Q: What surface does this antibody cover on its target, a carrier domain-containing protein from Hyphomicrobiales?
Target: MPEVLPGDELVAFLVRRIAALTKQDEASIGLETSLVDAGLQSIDAVLLCGEVEDAFQVELDPALIFDHETLGSFAAAVKGLMAA
Starting design: VH: EVQLQESGPSLVKPSQTLSLTCSVTGDSITKYFLSWIRKFPGNKLEYMGYIKRSGRTNYHPSLKSRISITRDTSKNQHYLQLSSVTTEDTATYYCANKQYMYWGEGTLVTVSA VL: DIVLTQSPATLSVTPGDSVSLSCRASQSVGSLLHWYQQKSHESPRLLIKYASTRVSGIPSRFSGSGSGTDFTLSINSVETEDFGMYFCQQSESRPLTFGGGTKLEIK

Computed backbone of the complex, before any changes:
Amino acid sequence: MPEVLPGDELVAFLVRRIAALTKQDEASIGLETSLVDAGLQSIDAVLLCGEVEDAFQVELDPALIFDHETLGSFAAAVKGLMAA
Amino acid sequence: EVQLQESGPSLVKPSQTLSLTCSVTGDSITKYFLSWIRKFPGNKLEYMGYIKRSGRTNYHPSLKSRISITRDTSKNQHYLQLSSVTTEDTATYYCANKQYMYWGEGTLVTVSA
Amino acid sequence: DIVLTQSPATLSVTPGDSVSLSCRASQSVGSLLHWYQQKSHESPRLLIKYASTRVSGIPSRFSGSGSGTDFTLSINSVETEDFGMYFCQQSESRPLTFGGGTKLEIK
Repeated sequence: MPEVLPGDELVAFLVRRIAALTKQDEASIGLETSLVDAGLQSIDAVLLCGEVEDAFQVELDPALIFDHETLGSFAAAVKGLMAA
Repeated sequence: EVQLQESGPSLVKPSQTLSLTCSVTGDSITKYFLSWIRKFPGNKLEYMGYIKRSGRTNYHPSLKSRISITRDTSKNQHYLQLSSVTTEDTATYYCANKQYMYWGEGTLVTVSA
Repeated sequence: DIVLTQSPATLSVTPGDSVSLSCRASQSVGSLLHWYQQKSHESPRLLIKYASTRVSGIPSRFSGSGSGTDFTLSINSVETEDFGMYFCQQSESRPLTFGGGTKLEIK
């Protein structure tokens, strides 16, 4: 269940927010979770990206979230944008 | 090296609009969120709002009716306007970017009759 | 709004002492808690992000710990350049908020 390592604050945040948006248990969300299969709709993607932008001061195109098959791949892309 | 510098009047009368400029050198303002933060007498910090890379803004709810953050990408500047000021708006105003790693030097604005 | 309460308000120490500064959140912020230093006549400087990640270039004597509601900034063997204000800030929930600060001053 602890798919989130210490110091991986973005992944932990995404798990919390995706679970809330899709009305799932956080324990069912992990790095291999398919964002489309989890039921994340287009409106949810816009909301999630806005929350990430506020929390991490990174600007996201909502379409980016659907360019990635998994939460882990999306999180890695976001981390890359944060480092730039 | 990214550098930020605030400029504008140091004294503003109550009911007027406070207008400040943040001039940025060393990188384009279109690459970062650009934020305004203020520090009140007594060392209290308040996050006022930001302008995204796209030009869209997000404001602190308590300031939403009075605040405007804008930018001019050709001058590499962004701006703060705060209308209907009172003495409670006396503070040092900072601009900041890139997850608050780069802050301007700050400019003290006093609101007094 | 999430209220961050910092204690003590003032901490007077001699260089070489080790100190801990506290930040308590009114509700959980996970690990999205950050620490800033502000010296006299300077702008704030980010020290620690995400509770415990030291920003590049920050001396190793600074460390952060905690999660949820209780957070600590530790300075091991305070140096004269460390005196000033220290603020915590949370990014879990809008609006983003700062703590009231702790002044670290020479005894």

A: It covers an acidic helix end and the following loop, E53 through E59, plus E9, F13 and R16 on another helix. H: and L: mark the antibody's heavy and light chains, each numbered sequentially; unprefixed residues are the target's. All structures and outcomes here are computed, with no measurements behind them.

Q: H:S54 hydrogen-bonds to E59, while L:E92 touches F13 and salt-bridges R16. Could H:S54D + L:E92L weaken the interaction?

A: Yes, it likely weakens it, so the start remains the working design. No reliable pose emerges. Aspartate may repel E59, and leucine cannot pair with R16.

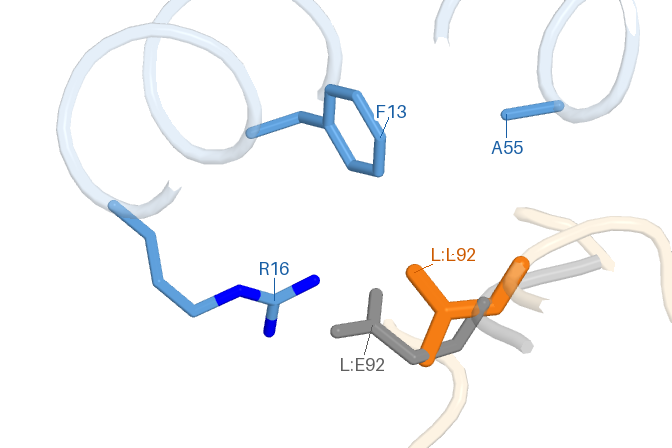
L:E92L near F13, R16 and A55, with the old side chain gray, the new one orange and target residues blue. The close-ups each come from a single predicted structure, whose polar contacts are dashed; the discussion ignores those that don't recur across predictions.

Q: H:Y50 hydrogen-bonds to D54, H:Q99 bonds to the F56 backbone, and H:Y100 rests against Q57. How does predicted affinity change with H:Y50L + H:Q99T + H:Y100L?

A: It falls, and the mutant is dropped. Its placement is uncertain, perhaps because leucine cannot bond to D54 and threonine has less reach than glutamine.

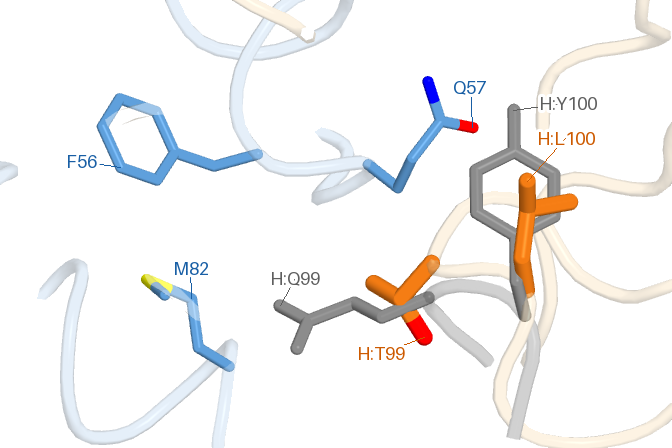
H:Q99T + H:Y100L overlaid on the earlier pose, near F56, Q57 and M82.

Q: L:L96 grazes D54 and Q57. Statement: H:Y100N + L:L96I would impair recognition. True?

A: Not true; predicted recognition improves greatly, making this the working design. H:N100 only brushes Q57, and L:I96 only brushes D54. Elsewhere, H:Y47 gains a hydrogen bond to Q57, and L:E92 gains a salt bridge and a backbone hydrogen bond with R17. Removing the bulky ring may let the antibody settle better, though neither replacement is tested alone.

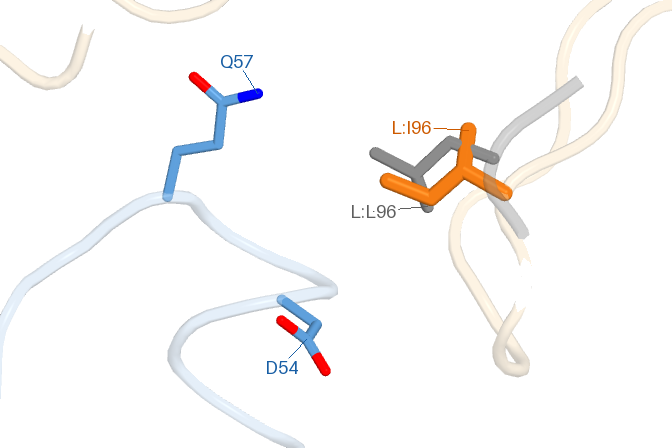
L:L96I beside D54 and Q57.

Q: H:K52 salt-bridges E53 and touches E59, to which the H:R53 backbone bonds. Could H:K52R + H:R53Y weaken binding?

A: Yes, the predicted loss is large, and the pair is discarded. There is no dependable pose. Arginine keeps the charge at H:52, but its broader tip may fit poorly between the glutamates; the tyrosine could also contribute.

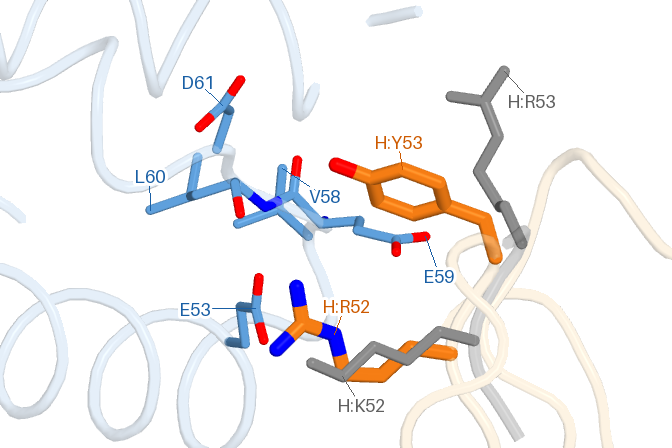
H:K52R + H:R53Y overlaid on the earlier pose, near E53, V58 and E59.

Q: L:L32 sits against F13 and F56. What does L:L32F do to predicted affinity?

A: It falls sharply, so leucine stays. The complex cannot be modelled confidently. This patch suits hydrophobic side chains but probably lacks room for another ring.

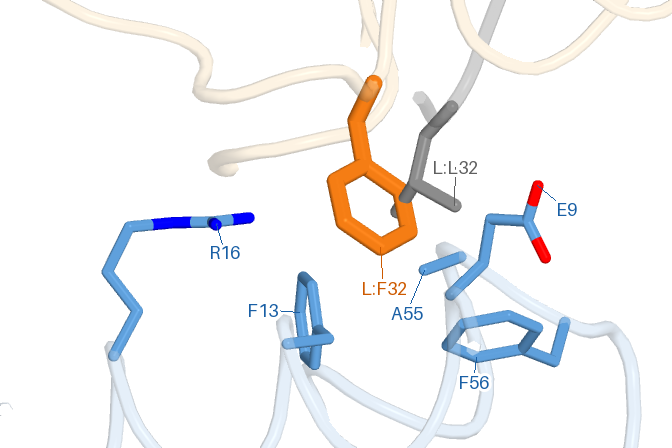
L:L32F among E9, F13, R16, A55 and F56.

Q: L:Y50 lies against E9 and F56, L:E92 pairs with R16 and R17, and L:R94 pairs with D54. Would L:Y50L + L:E92R + L:R94K impair recognition?

A: Yes, predicted recognition suffers badly, and none is kept. No convincing pose remains. Placing an arginine opposite two target arginines is a plausible cause, though the other replacements may share the blame.

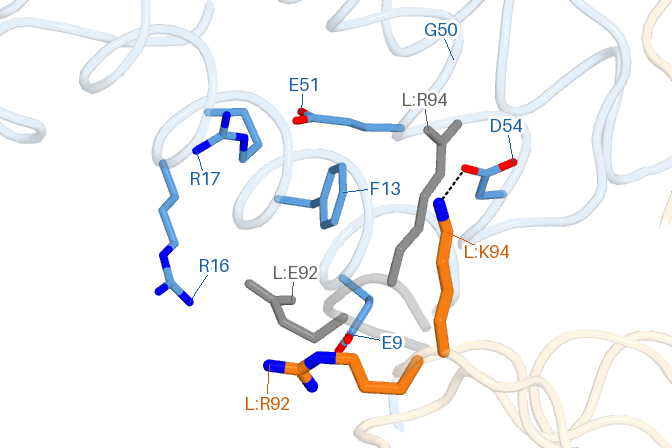
L:E92R + L:R94K near F13, R16, R17 and D54.

Q: H:R53 and H:S54 both hydrogen-bond to E59. Could H:R53Y + H:S54Y weaken the interaction?

A: Yes, it likely does, and the working design stands. Both tyrosines touch E59 and keep the backbone bonds, and H:Y53 also reaches V58. Despite added contacts from H:F33 to E53 and H:K52 to D54, losing serine's side-chain bond may cost more. Since H:R53Y retains a pose here, suspicion for the earlier lost pose shifts toward H:K52R.

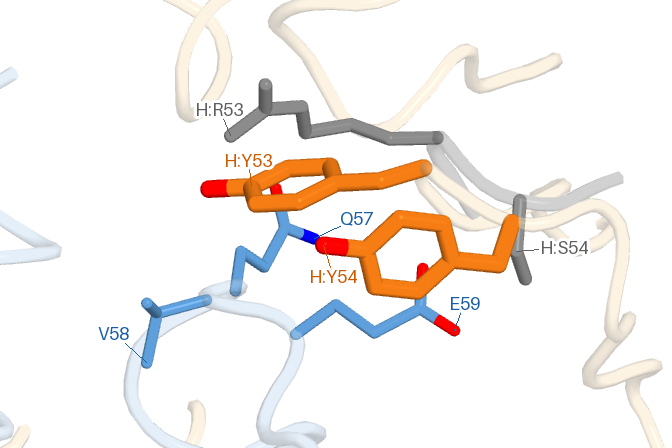
H:R53Y + H:S54Y beside Q57, V58 and E59.

Q: H:F33 spans Q57, V58 and E59. Describe the change in predicted affinity from H:F33V.

A: Predicted affinity falls, so phenylalanine stays. Valine reaches only Q57, suggesting that this loop needs a broad side chain to cover it.

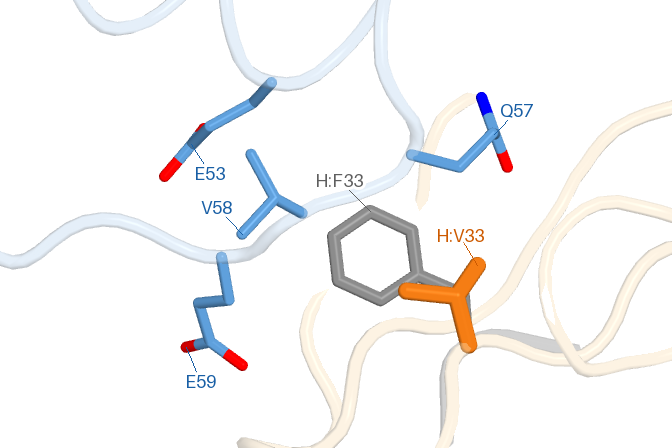
H:F33V near E53, Q57, V58 and E59.

Q: H:K52 and H:S54 hold E53 and E59, while H:Q99 bonds to F56 and Q57. Statement: H:K52N + H:S54K + H:Q99H would impair recognition. True?

A: True, and severely in the prediction, so the mutant is set aside. Its pose is unresolved. Asparagine cannot form the E53 salt bridge, and the other replacements may disrupt closely fitted hydrogen bonds.

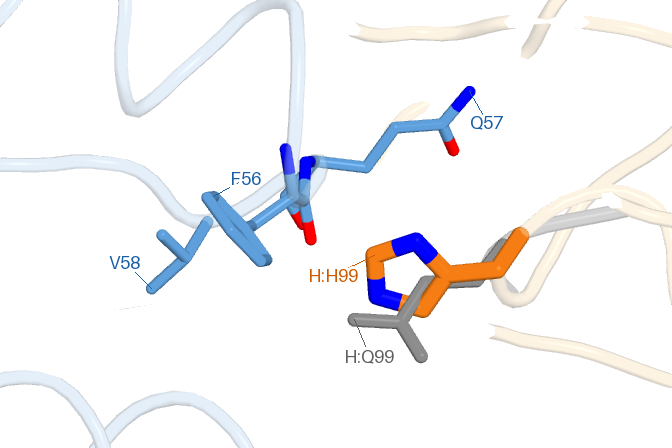
H:Q99H overlaid on the earlier pose, near F56, Q57 and V58.

Q: L:Y50 covers E9 and F56. Could L:Y50L alone weaken binding?

A: Yes, weaker binding is expected, so tyrosine stays. Leucine keeps E9 but loses F56, which a new contact between L:S31 and E9 apparently cannot offset. The pose survives, implicating the L:92 and L:94 replacements in the earlier triple mutant.

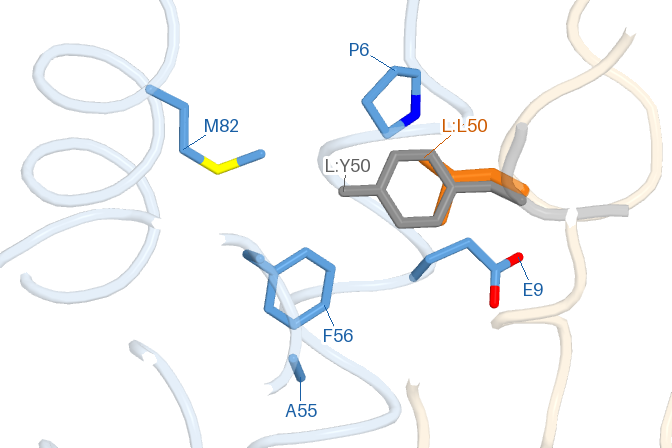
L:Y50L near P6, E9, A55 and F56.

Q: H:S35 skims Q57, H:Y50 bonds to and rests on D54, and L:I96 skims D54. How does predicted affinity respond to H:S35T + H:Y50R + L:I96R?

A: It drops steeply, and nothing carries forward. No trustworthy pose is found. Although D54 is acidic, two more arginines alongside L:R94 may crowd and repel one another.

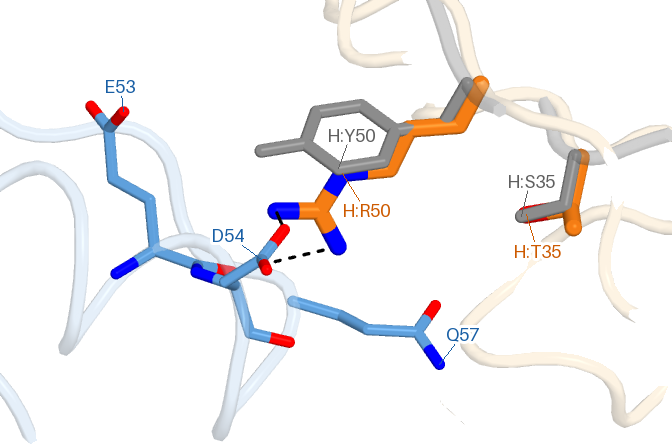
H:Y50R + H:S35T near E53, D54 and Q57.

Q: H:N100 just reaches Q57, while L:E92 engages F13, R16 and R17. Would H:N100H + L:E92Y impair recognition?

A: Yes, heavily in the prediction, so both are dropped. The pose is again uncertain. Every mutant lacking L:E92 fares worse, consistent with a need for negative charge there, though each carries other replacements.

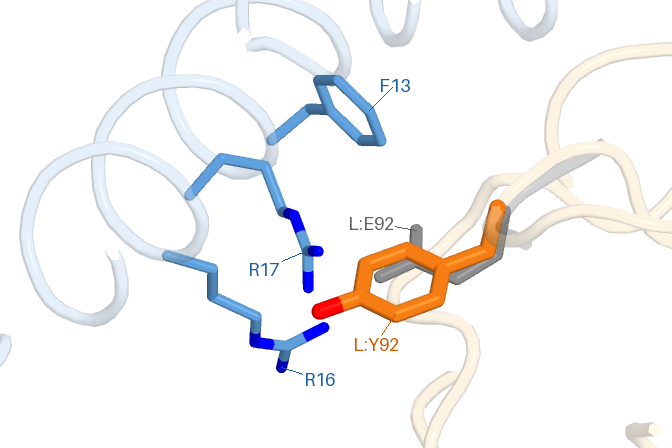
L:E92Y beside F13, R16 and R17.

Q: Returning to L:Y50 against E9 and F56, could L:Y50F weaken the interaction?

A: Yes, it likely weakens it, and tyrosine is retained. Phenylalanine touches the same residues, so the contacts do not explain the loss. The hydroxyl, which leucine also lacks, may suit the polar surroundings of E9.

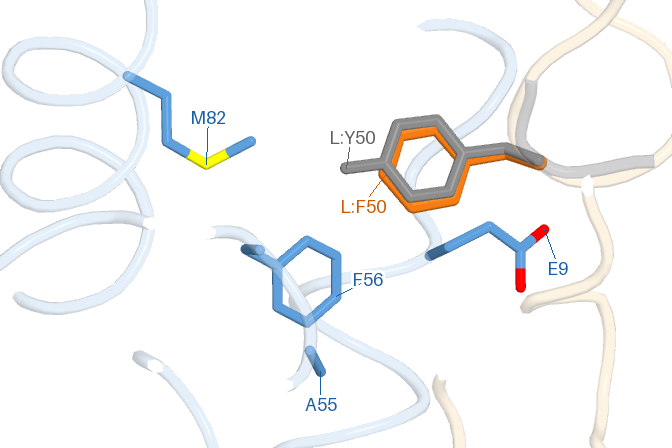
L:Y50F near E9, A55, F56 and M82.

Q: H:K98 has no persistent target contact. Describe the change in predicted affinity from H:K98M.

A: Predicted affinity rises, and this becomes the working design. Methionine makes no lasting contact either, but L:K49 now touches V4, and L:Y50 reaches V4 and L5. The effect looks indirect: removing the charge may help the target's N-terminal tail settle against the light chain.

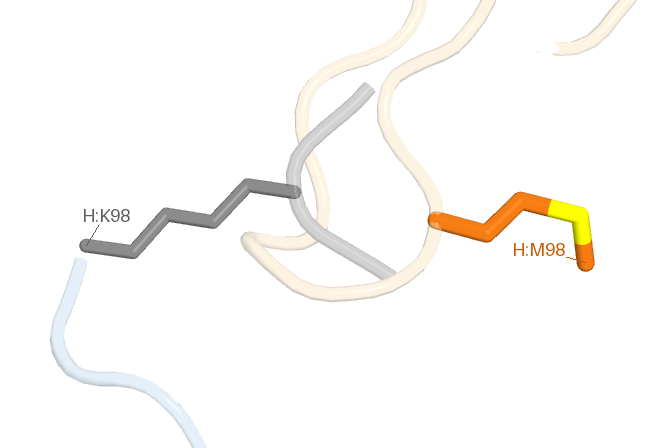
H:K98M, with the old binder overlaid on the new pose and no target residue close enough to show.

Q: The H:R53 backbone bonds to E59, L:V55 touches V4, and L:I96 grazes D54 and Q57. Statement: H:R53P + L:V55M + L:I96Q would impair recognition. True?

A: Not true; predicted recognition improves, and all three join the working design. L:Q96 hydrogen-bonds to the D54 backbone, L:M55 keeps V4, and H:P53 rests on E59 without the backbone bond. L:Y50 loses L5. The new bond and a stiffer loop may outweigh those losses, but no single replacement can be credited.

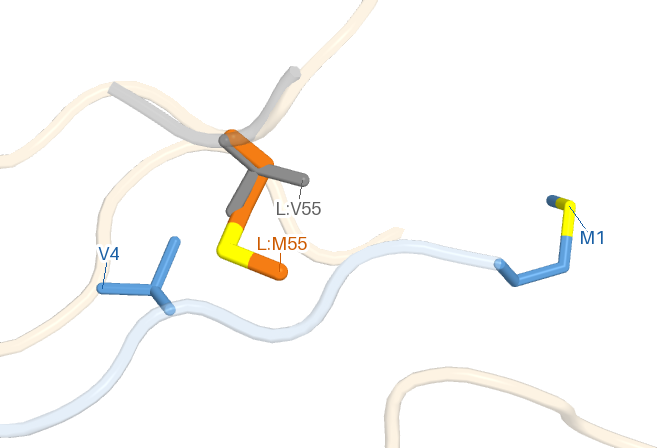
L:V55M beside M1 and V4.

Q: H:K52 pairs with E53, while L:S91 and L:Q96 bond to the backbones of A55 and D54, respectively. Could H:K52A + L:S91F + L:Q96H weaken binding?

A: Yes, the expected loss is large, so the working design stands. No firm pose emerges. Alanine forfeits the salt bridge, and phenylalanine puts bulk where a small hydroxyl meets the helix, probably crowding it.

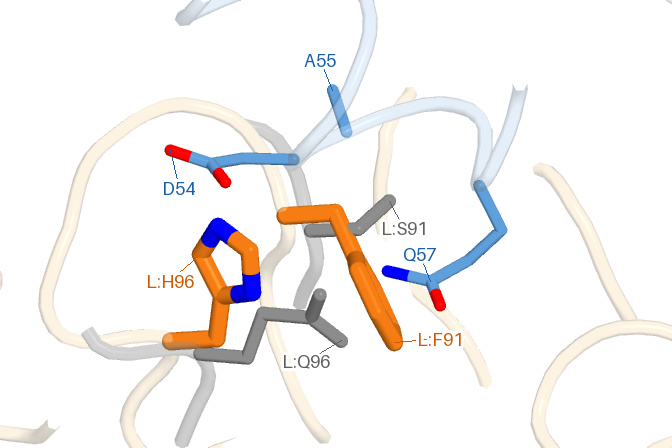
L:S91F + L:Q96H near D54, A55 and Q57.

Q: Which design is best overall?

A: The one carrying H:R53P + H:K98M + H:Y100N + L:V55M + L:L96Q, with a confidently modelled interface and far better predicted binding than the start.
Final design: VH: EVQLQESGPSLVKPSQTLSLTCSVTGDSITKYFLSWIRKFPGNKLEYMGYIKPSGRTNYHPSLKSRISITRDTSKNQHYLQLSSVTTEDTATYYCANMQNMYWGEGTLVTVSA VL: DIVLTQSPATLSVTPGDSVSLSCRASQSVGSLLHWYQQKSHESPRLLIKYASTRMSGIPSRFSGSGSGTDFTLSINSVETEDFGMYFCQQSESRPQTFGGGTKLEIK

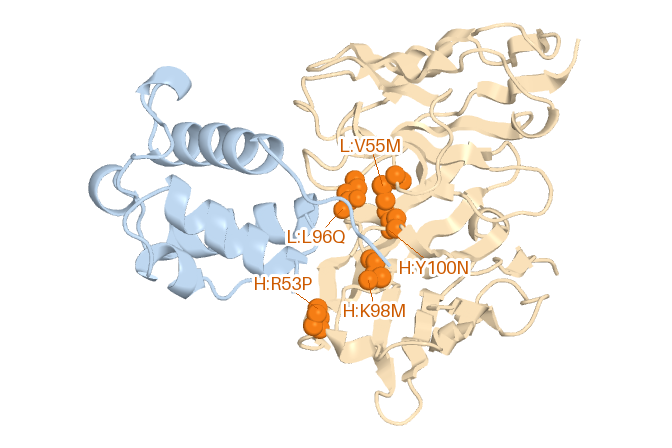
The final complex, with the target pale blue, the binder pale orange and side chains that differ from the start as orange spheres.

Q: What does this target want from a binder?

A: The predictions favor matched charges: H:K52 against E53, L:R94 against D54, and L:E92 against R16 and R17. They favor hydrogen bonds from H:Y50 and L:Q96 to D54, L:S91 to A55, H:Q99 to F56 and Q57, H:Y47 to Q57, and H:S54 to E59. Much of this evidence comes from combined replacements, so individual contributions remain uncertain.

Single replacements support a broad ring at H:33 over the Q57–E59 loop, leucine at L:32 against F13 and F56, tyrosine at L:50 over E9 and F56, and uncharged methionine at H:98. In the final model, H:M98 touches E3, while L:K49, L:Y50, L:T53 and L:M55 gather around V4.

The predictions discourage rings at L:32, L:91 and H:100, losing the salt bridges or the hydroxyls at H:54 and L:50, and crowding D54 with extra arginines.